The target is an anti-RNA polymerase sigma 70 factor from unclassified Gammaproteobacteria: MLKQTESKTQHWGKVDQLIEGWLKERQDLIILYCAVDGLKEFAPNDTPISVKLQAFSQLLIDYVSAGHFEIYDELTQEAEEFKDDYSGLVNTILPRIQESTELALDFNDKYANLELCIESLHQVATDLSLLGEKMVDRFELEDQMIDVLHTRHREMVA

The starting design is a 66-residue minibinder: MTAAEIRAAFDRDLDALKALIRVYLRLQEATGGGLSREDRQRFYDRKVELRTNMIRLEDAYERLTQ

Predicted complex (target, then binder):
């Protein structure tokens, strides 16, 4: 538990910066997803799809791990400090986020290195399509959690 | 370390990171989201340790294969 050595304004600002950095990582993930997705059927003379796929797969793990081990925990801690009744929202959202994390881990298991990519490339279009769908759903759920548990507090700390 | 040894070490850390995530998710499901703050901190600390080492290994690999 954070000690009461910081003001709520200072702590809110630290969490805000953490979220901002994480959402930048999400933007990079989306950009790289689009790059890999564009190569899956039309990349005869470009950088090998496996290299970009490995980079995407690593960033995917970085994003989901930061979510589970950092962001969601900080959001619930902030909600407790502001005395939000957040359990209904979090209990609805987190299981769906967890489902998409399992898919992200399974994706990385197939595309984490060159040997694995070669073995799995025949199904990459299907894997990317399903992953993209689930990640968009996840981002919407994460955005809802951020809005309710963090962003709405801004007027309370101003 | 050779380039091959660095890649093997990186892959082991990646496998450990994924295993850490899977264990965390199973525990969250089993406890109904009731992991203690102390246990959640242990997961975070381990993730930082693994990712920091992976970054170091990746940097070393790039210097060798420049």
């Amino acid at each position: 538990m954070l000690k009461q050595t910081e003001s709520k304004t200072q702590h809110w600002g630290k969490v805000d910066q953490l979220i901002e950095g994480w959402l930048k990582e999400r933007q990079d993930l989306i950009i790289l997803y689009c790059a890999v997705d564009g190569l899956k059927e039309f990349a005869p003379n470009d950088t090998p799809i496996s290299v970009k796929l490995q980079a995407f797969s690593q960033l995917l793990i970085d994003y989901v791990s930061a979510g589970h081990f950092e962001i969601y925990d900080e959001l619930t801690q902030e909600a407790e400090e502001f005395k939000d009744d957040y359990s209904g929202l979090v209990n609805t959202i987190l299981p769906r986020i967890q489902e998409s994390t399992e898919l992200a881990l399974d994706f990385n298991d197939k595309y984490a290195n060159l040997e694995l990519c070669i073995e799995s490339l025949h199904q990459v279009a299907t894997d990317l399509s399903l992953l993209g769908e689930k990640m968009v759903d996840r981002f919407e759920l994460e955005d809802q959690m951020i809005d309710v548990l963090h962003t709405r507090h801004r007027e309370m700390v101003a | 370390m050779t380039a091959a040894e660095i890649r093997a070490a990186f892959d082991r850390d990646l496998d450990a990171l994924k295993a850490l995530i899977r264990v965390y998710l199973r525990l969250q499901e089993a406890t109904g989201g009731g992991l203690s703050r102390e246990d959640r901190q242990r997961f975070y600390d381990r993730k930082v340790e693994l990712r920091t080492n992976m970054i170091r290994l990746e940097d070393a690999y790039e210097r060798l294969t420049q």

The site lies on target helices, where hydrophobic I61, F69 and L105 sit among acidic D62, E70, E102, D106 and D109. The binder meets it with helices 1 and 2. All structures and outcomes here are computed, and none has been measured in an experiment.

## Trial 1: G33L

What does G33L do in a binder loop?

Prediction: Binding is predicted to stay about the same. Glycine has no steady target contact, while leucine rests against target S87 and N91. This extra packing brings no clear benefit, and the starting design stays.

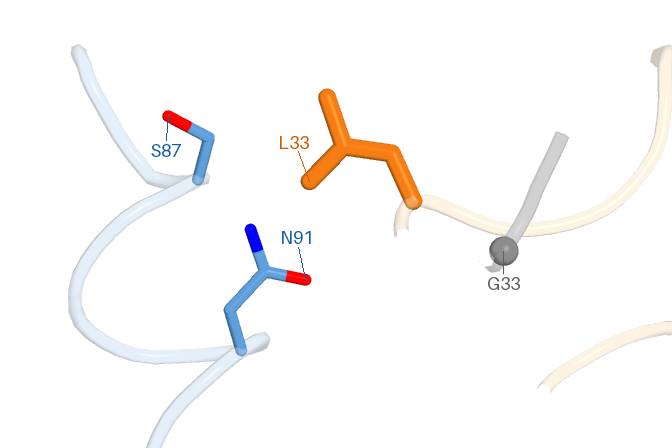
G33L near target S87 and N91, with the old side chain gray, the new one orange and target residues blue. The close-ups each come from a single predicted structure, whose polar contacts are dashed; only those that persist from model to model count as bonds in the text.

## Trial 2: M54K

How does M54K in binder helix 2 affect binding?

Prediction: Predicted binding is weaker. Methionine only grazes target Q58. Lysine forms a salt bridge with target D62, but binder R51 loses its own bridge to that residue, and binder L25 leaves target H68. The two positive side chains may compete for one carboxylate.

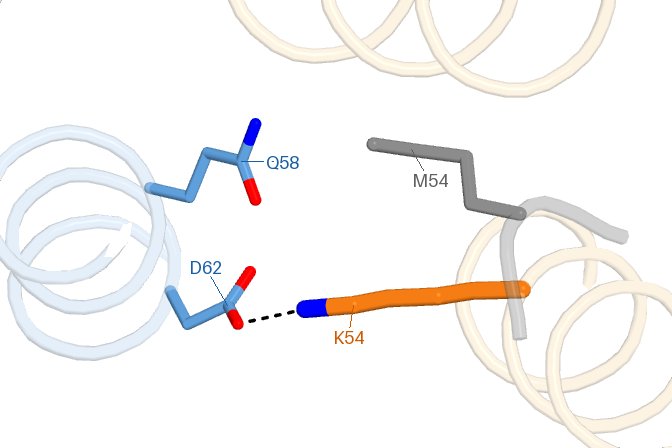
M54K with target Q58 and D62.

## Trial 3: F43W

What happens when F43W enlarges a ring in binder helix 2?

Prediction: There is little change in predicted binding. Both rings lie against target F69, though binder K47 loses its salt bridge to target E70. The position seems to have room for a larger aromatic, but F43 is retained.

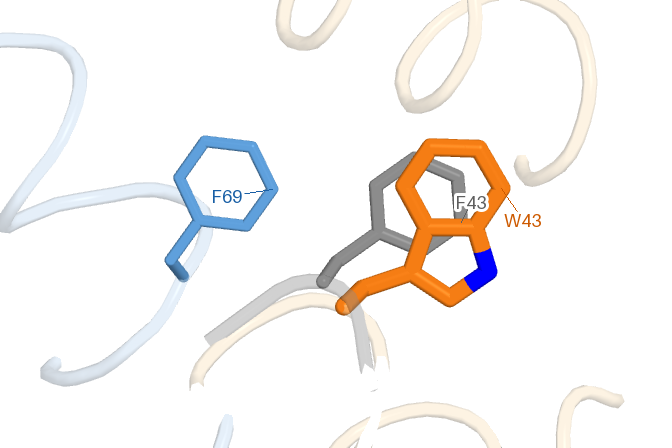
F43W with target F69.

## Trial 4: L20R/R22Q/Y44H

What follows from L20R/R22Q/Y44H, across binder helices 1 and 2?

Prediction: Much weaker binding is predicted, and the pose shifts. L20R trades packing against target F69 for a salt bridge to target D37. R22Q gives up target L105 and the bridges to D106 and D109, while Y44H loses target F69 and E70. Losing both nonpolar packing and charge pairing probably explains the drop, but no single substitution can be blamed.

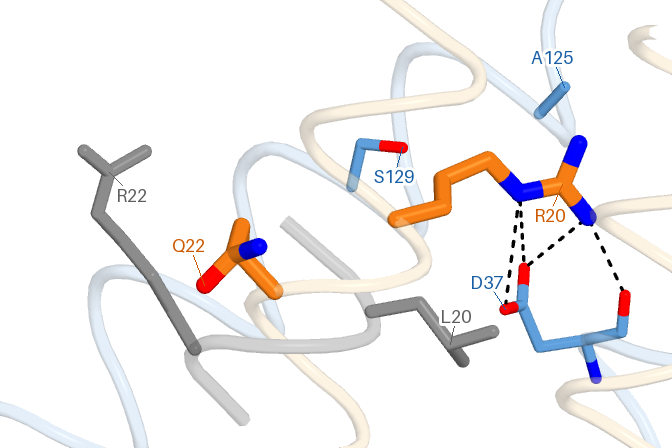
R22Q and L20R with target D37, A125 and S129, the old binder overlaid on the new pose.

## Trial 5: Y44I

How does the binder fare with Y44I in helix 2?

Prediction: Its predicted binding is weaker. Isoleucine touches target F69 and E70 just as tyrosine does, so the contacts alone do not explain this. A flat ring may fit that surface better than a branched chain.

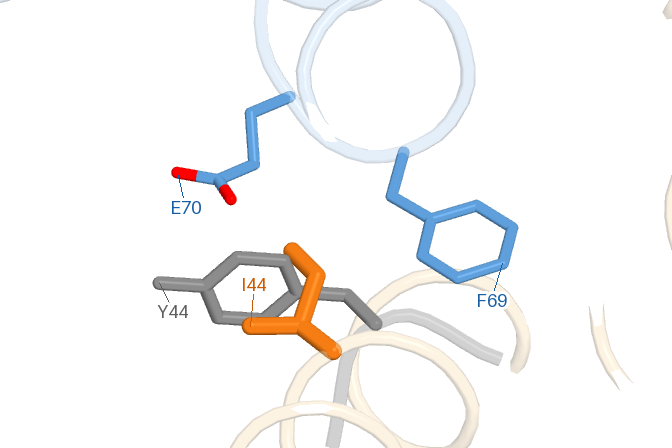
Y44I with target F69 and E70.

## Trial 6: Q28E/E29R/E38A

What comes of rearranging the binder's charges with Q28E/E29R/E38A?

Prediction: Predicted binding is stronger. In helix 1, E29 only brushes target Q98, whereas R29 forms a salt bridge with target E102. Position 28 goes from no steady contact to grazing target L94 and Q98. In helix 2, position 38 has no steady contact either way, and binder K47 loses its bridge to target E70.

Turning a negative charge positive beside an acidic surface plausibly helps, though E29R is not tested alone. All three substitutions carry forward in the best design so far.

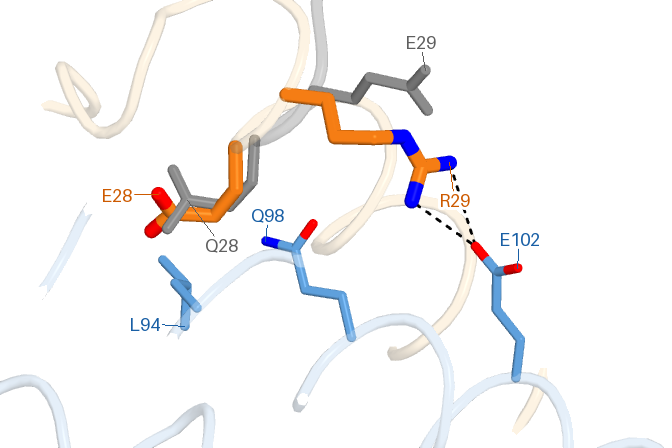
E29R and Q28E with target L94, Q98 and E102.

## Trial 7: D11R/L17K/I21V

What is the effect of D11R/L17K/I21V in binder helix 1?

Prediction: Binding is expected to be much weaker. L17K exchanges packing against target I61 for a hydrogen bond to Q58 and a salt bridge to D62. I21V keeps target S65 and L105 but no longer reaches F69, and position 11 remains peripheral. Binder F10 and L14 gain contacts while L25, Y44 and R51 lose some. The new polar bonds may not repay the lost hydrophobic packing, although the individual effects cannot be separated.

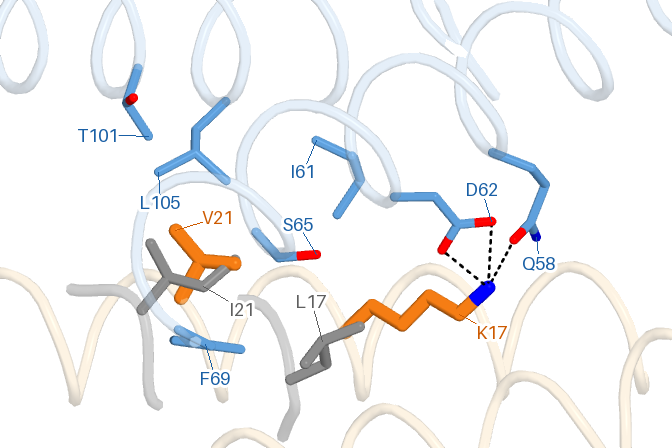
I21V and L17K with target Q58, I61, D62, S65, F69 and L105.

## Trial 8: K47R

What does K47R, which keeps a positive charge in binder helix 2, do?

Prediction: Predicted binding holds about level. Arginine retains lysine's packing against target S65 and F69, reaches A66, hydrogen-bonds to S65 and the D62 backbone, and forms a salt bridge with D62. Contacts elsewhere are both gained and lost. More polar bonds need not mean a net gain, perhaps because they replace bonds to water. K47 stays.

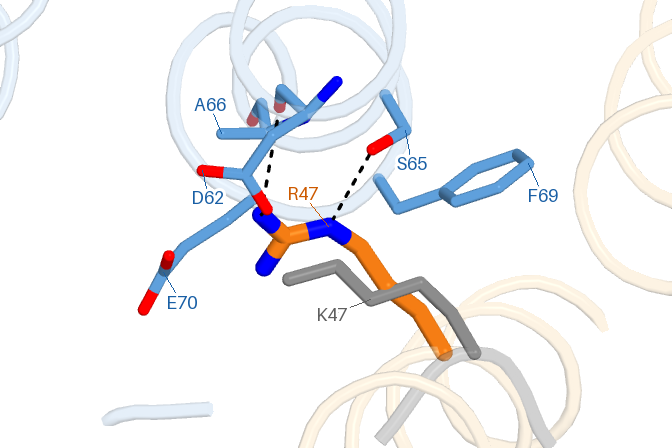
K47R with target D62, S65, A66 and F69.

## Trial 9: R7H/E28L/R51K

How does the binder respond to R7H/E28L/R51K?

Prediction: Weaker binding is predicted. In helix 1, position 7 has no steady contact before or after, and L28 only skims target Q98. In helix 2, R51K keeps the bridge to target D62 but loses Q58. Binder F10 picks up target Q58, binder K47 regains target E70, and binder Y44 loses target F69. These mixed changes point to no clear cause.

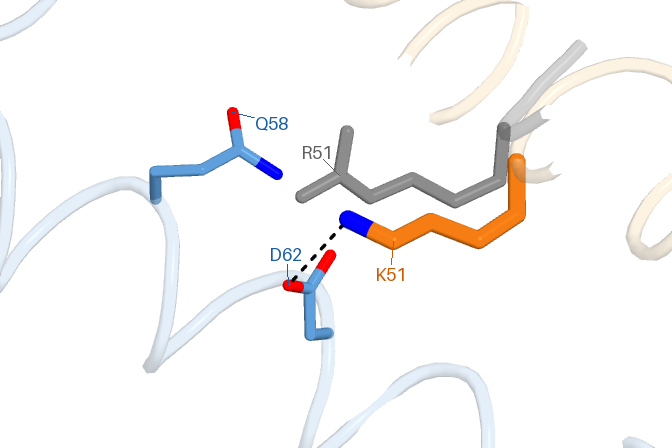
R51K with target Q58 and D62.

## Trial 10: L25E

What happens when L25E puts a carboxylate in binder helix 1?

Prediction: Predicted binding is far weaker. Leucine nestles against target H68, Q98 and T101, but with glutamate the binder cannot be placed reliably. Burying a negative charge near target E102 is a possible cause.

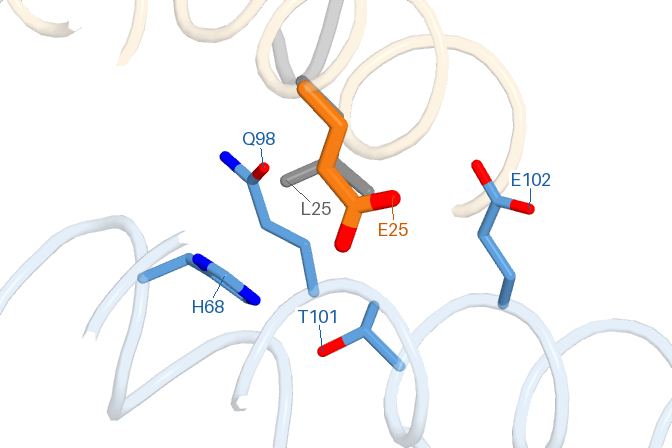
L25E with target H68, Q98, T101 and E102.

## Trial 11: F43L

What does F43L do in binder helix 2?

Prediction: It makes predicted binding weaker. Leucine still touches target F69, as phenylalanine does. Since tryptophan is tolerated here, a broad aromatic face probably suits that target ring better than a smaller aliphatic group.

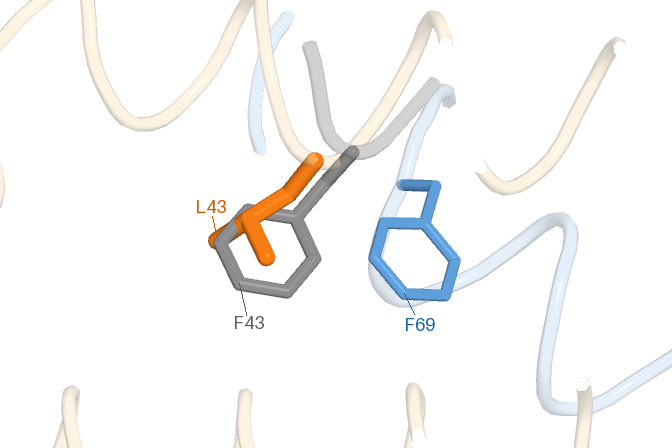
F43L with target F69.

## Trial 12: Y44D

How does Y44D in binder helix 2 fare?

Prediction: Modelled binding becomes much weaker. Aspartate keeps contact with target F69 but loses E70, while binder R40 gains contact with target D73. Isoleucine already suggests a cost to removing the ring, and repulsion from target E70 may add to it.

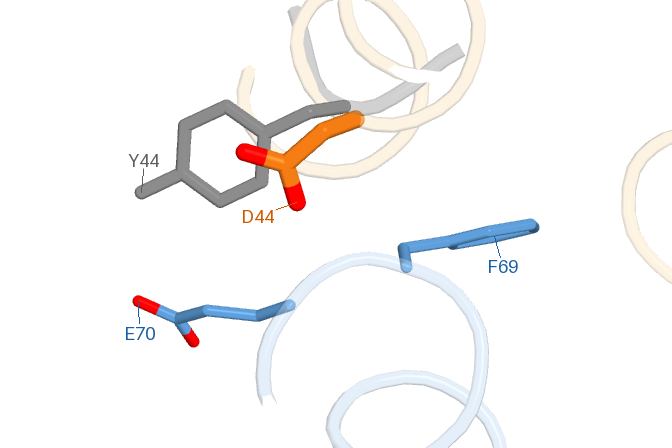
Y44D with target F69 and E70.

## Trial 13: K47W

What happens when K47W swaps a charge for a ring in binder helix 2?

Prediction: Stronger binding is predicted. Lysine lies against target S65 and F69. Tryptophan covers these plus A66 and E70, and hydrogen-bonds to S65. Binder F10 and L14 gain contacts, while Y24, L25 and Y44 lose some. Arginine produces similar shifts without a gain, so the broad indole surface is a likely reason. K47W joins the best design so far.

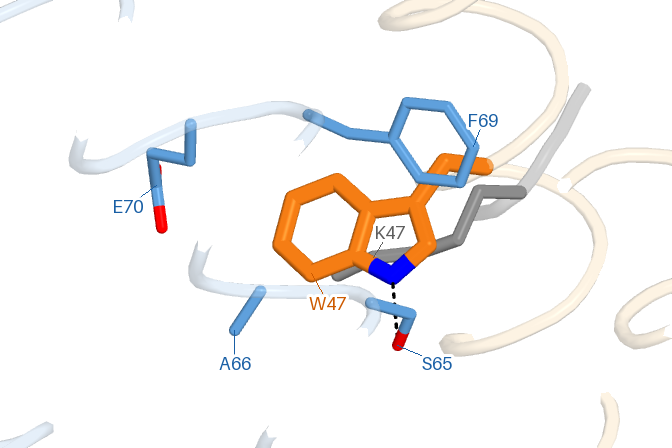
K47W with target S65, A66, F69 and E70.

## Trial 14: F10Y/L25H/Y44F

What results from F10Y/L25H/Y44F in the binder?

Prediction: Binding is predicted to be weaker. In helix 1, F10Y replaces packing against target Q58 with a hydrogen bond. L25H keeps target Q98 and T101 and adds packing and a hydrogen bond with H68. In helix 2, Y44F still touches target E70. Binder R22 also gains a bridge to target E102, so the contacts do not readily explain the decline.

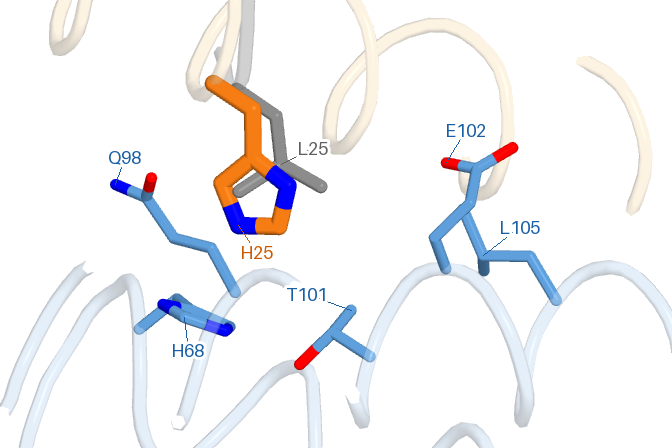
L25H with target H68, Q98 and T101.

## Trial 15: Y44F

What does Y44F do to the binder on its own?

Prediction: Predicted binding is essentially unchanged. Either ring rests against target E70, so the hydroxyl appears dispensable, though Y44 is kept. The previous decline therefore probably involves F10Y, L25H or both, each of which makes a nonpolar contact more polar.

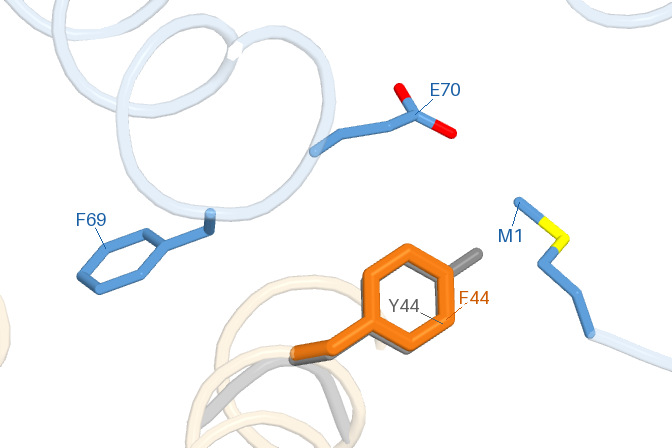
Y44F with target F69 and E70.

## Trial 16: Y24F

What happens when Y24F removes a hydroxyl in binder helix 1?

Prediction: Expected binding stays much the same. Both side chains sit against target H68 and F69, suggesting that the ring supplies the useful contact. Y24 remains.

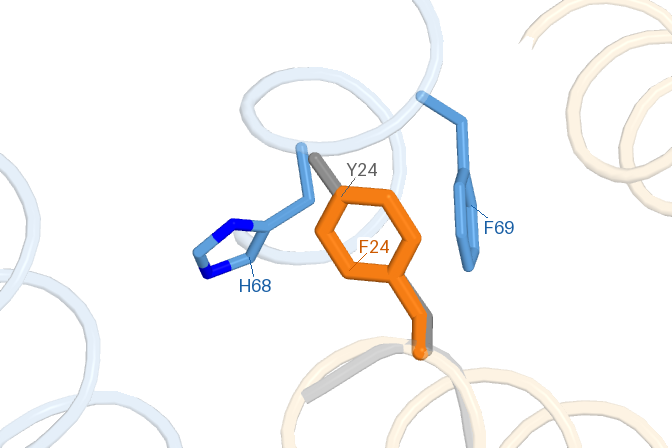
Y24F with target H68 and F69.

## Trial 17: R7E

How does the charge reversal R7E in binder helix 1 affect binding?

Prediction: It makes little difference to predicted binding. Arginine only brushes target Q54, Q58 and A112, and glutamate has no steady contact. This edge position seems to contribute little, and R7 stays.

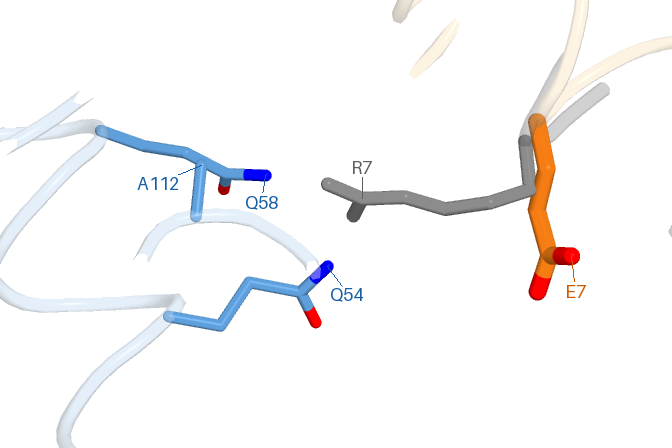
R7E with target Q54, Q58 and A112.

## The final design

The best design overall carries Q28E/E29R/E38A/K47W: MTAAEIRAAFDRDLDALKALIRVYLRLERATGGGLSRADRQRFYDRWVELRTNMIRLEDAYERLTQ

Its predicted binding is much stronger than the starting design's, and its interface is modelled with confidence.

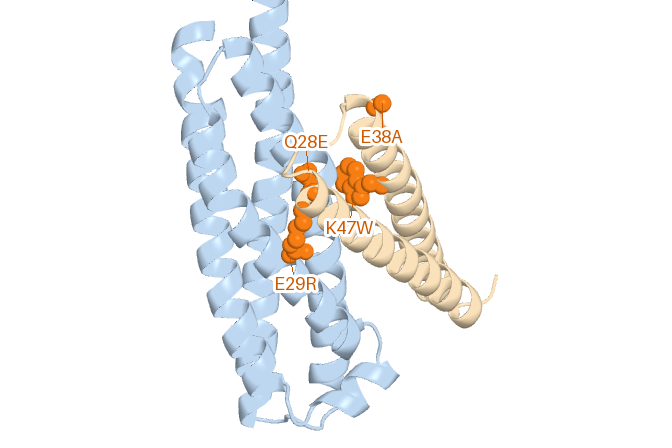
The final complex, with the target pale blue, the binder pale orange and side chains that differ from the start as orange spheres.

## What this target wants

The predictions favor a hydrophobic face on binder helix 1. L17, L20 and I21 together cover target I61, S65, F69 and L105, while binder L25 meets target Q98 and T101. Around target F69 and E70, they favor aromatic binder residues: tyrosine or phenylalanine at 24 and 44, phenylalanine or tryptophan at 43, and tryptophan at 47.

Around this core, the favored design pairs positive side chains with the target's acids: binder K18 with D109, R22 with D106 and D109, R29 with E102, and R51 with D62.

The predictions argue against acidic residues at binder positions 25 and 44, loss of the ring at 43 or 44, and lysine at 54. Charges at 17 or 20 also look risky, although they appear only alongside other substitutions.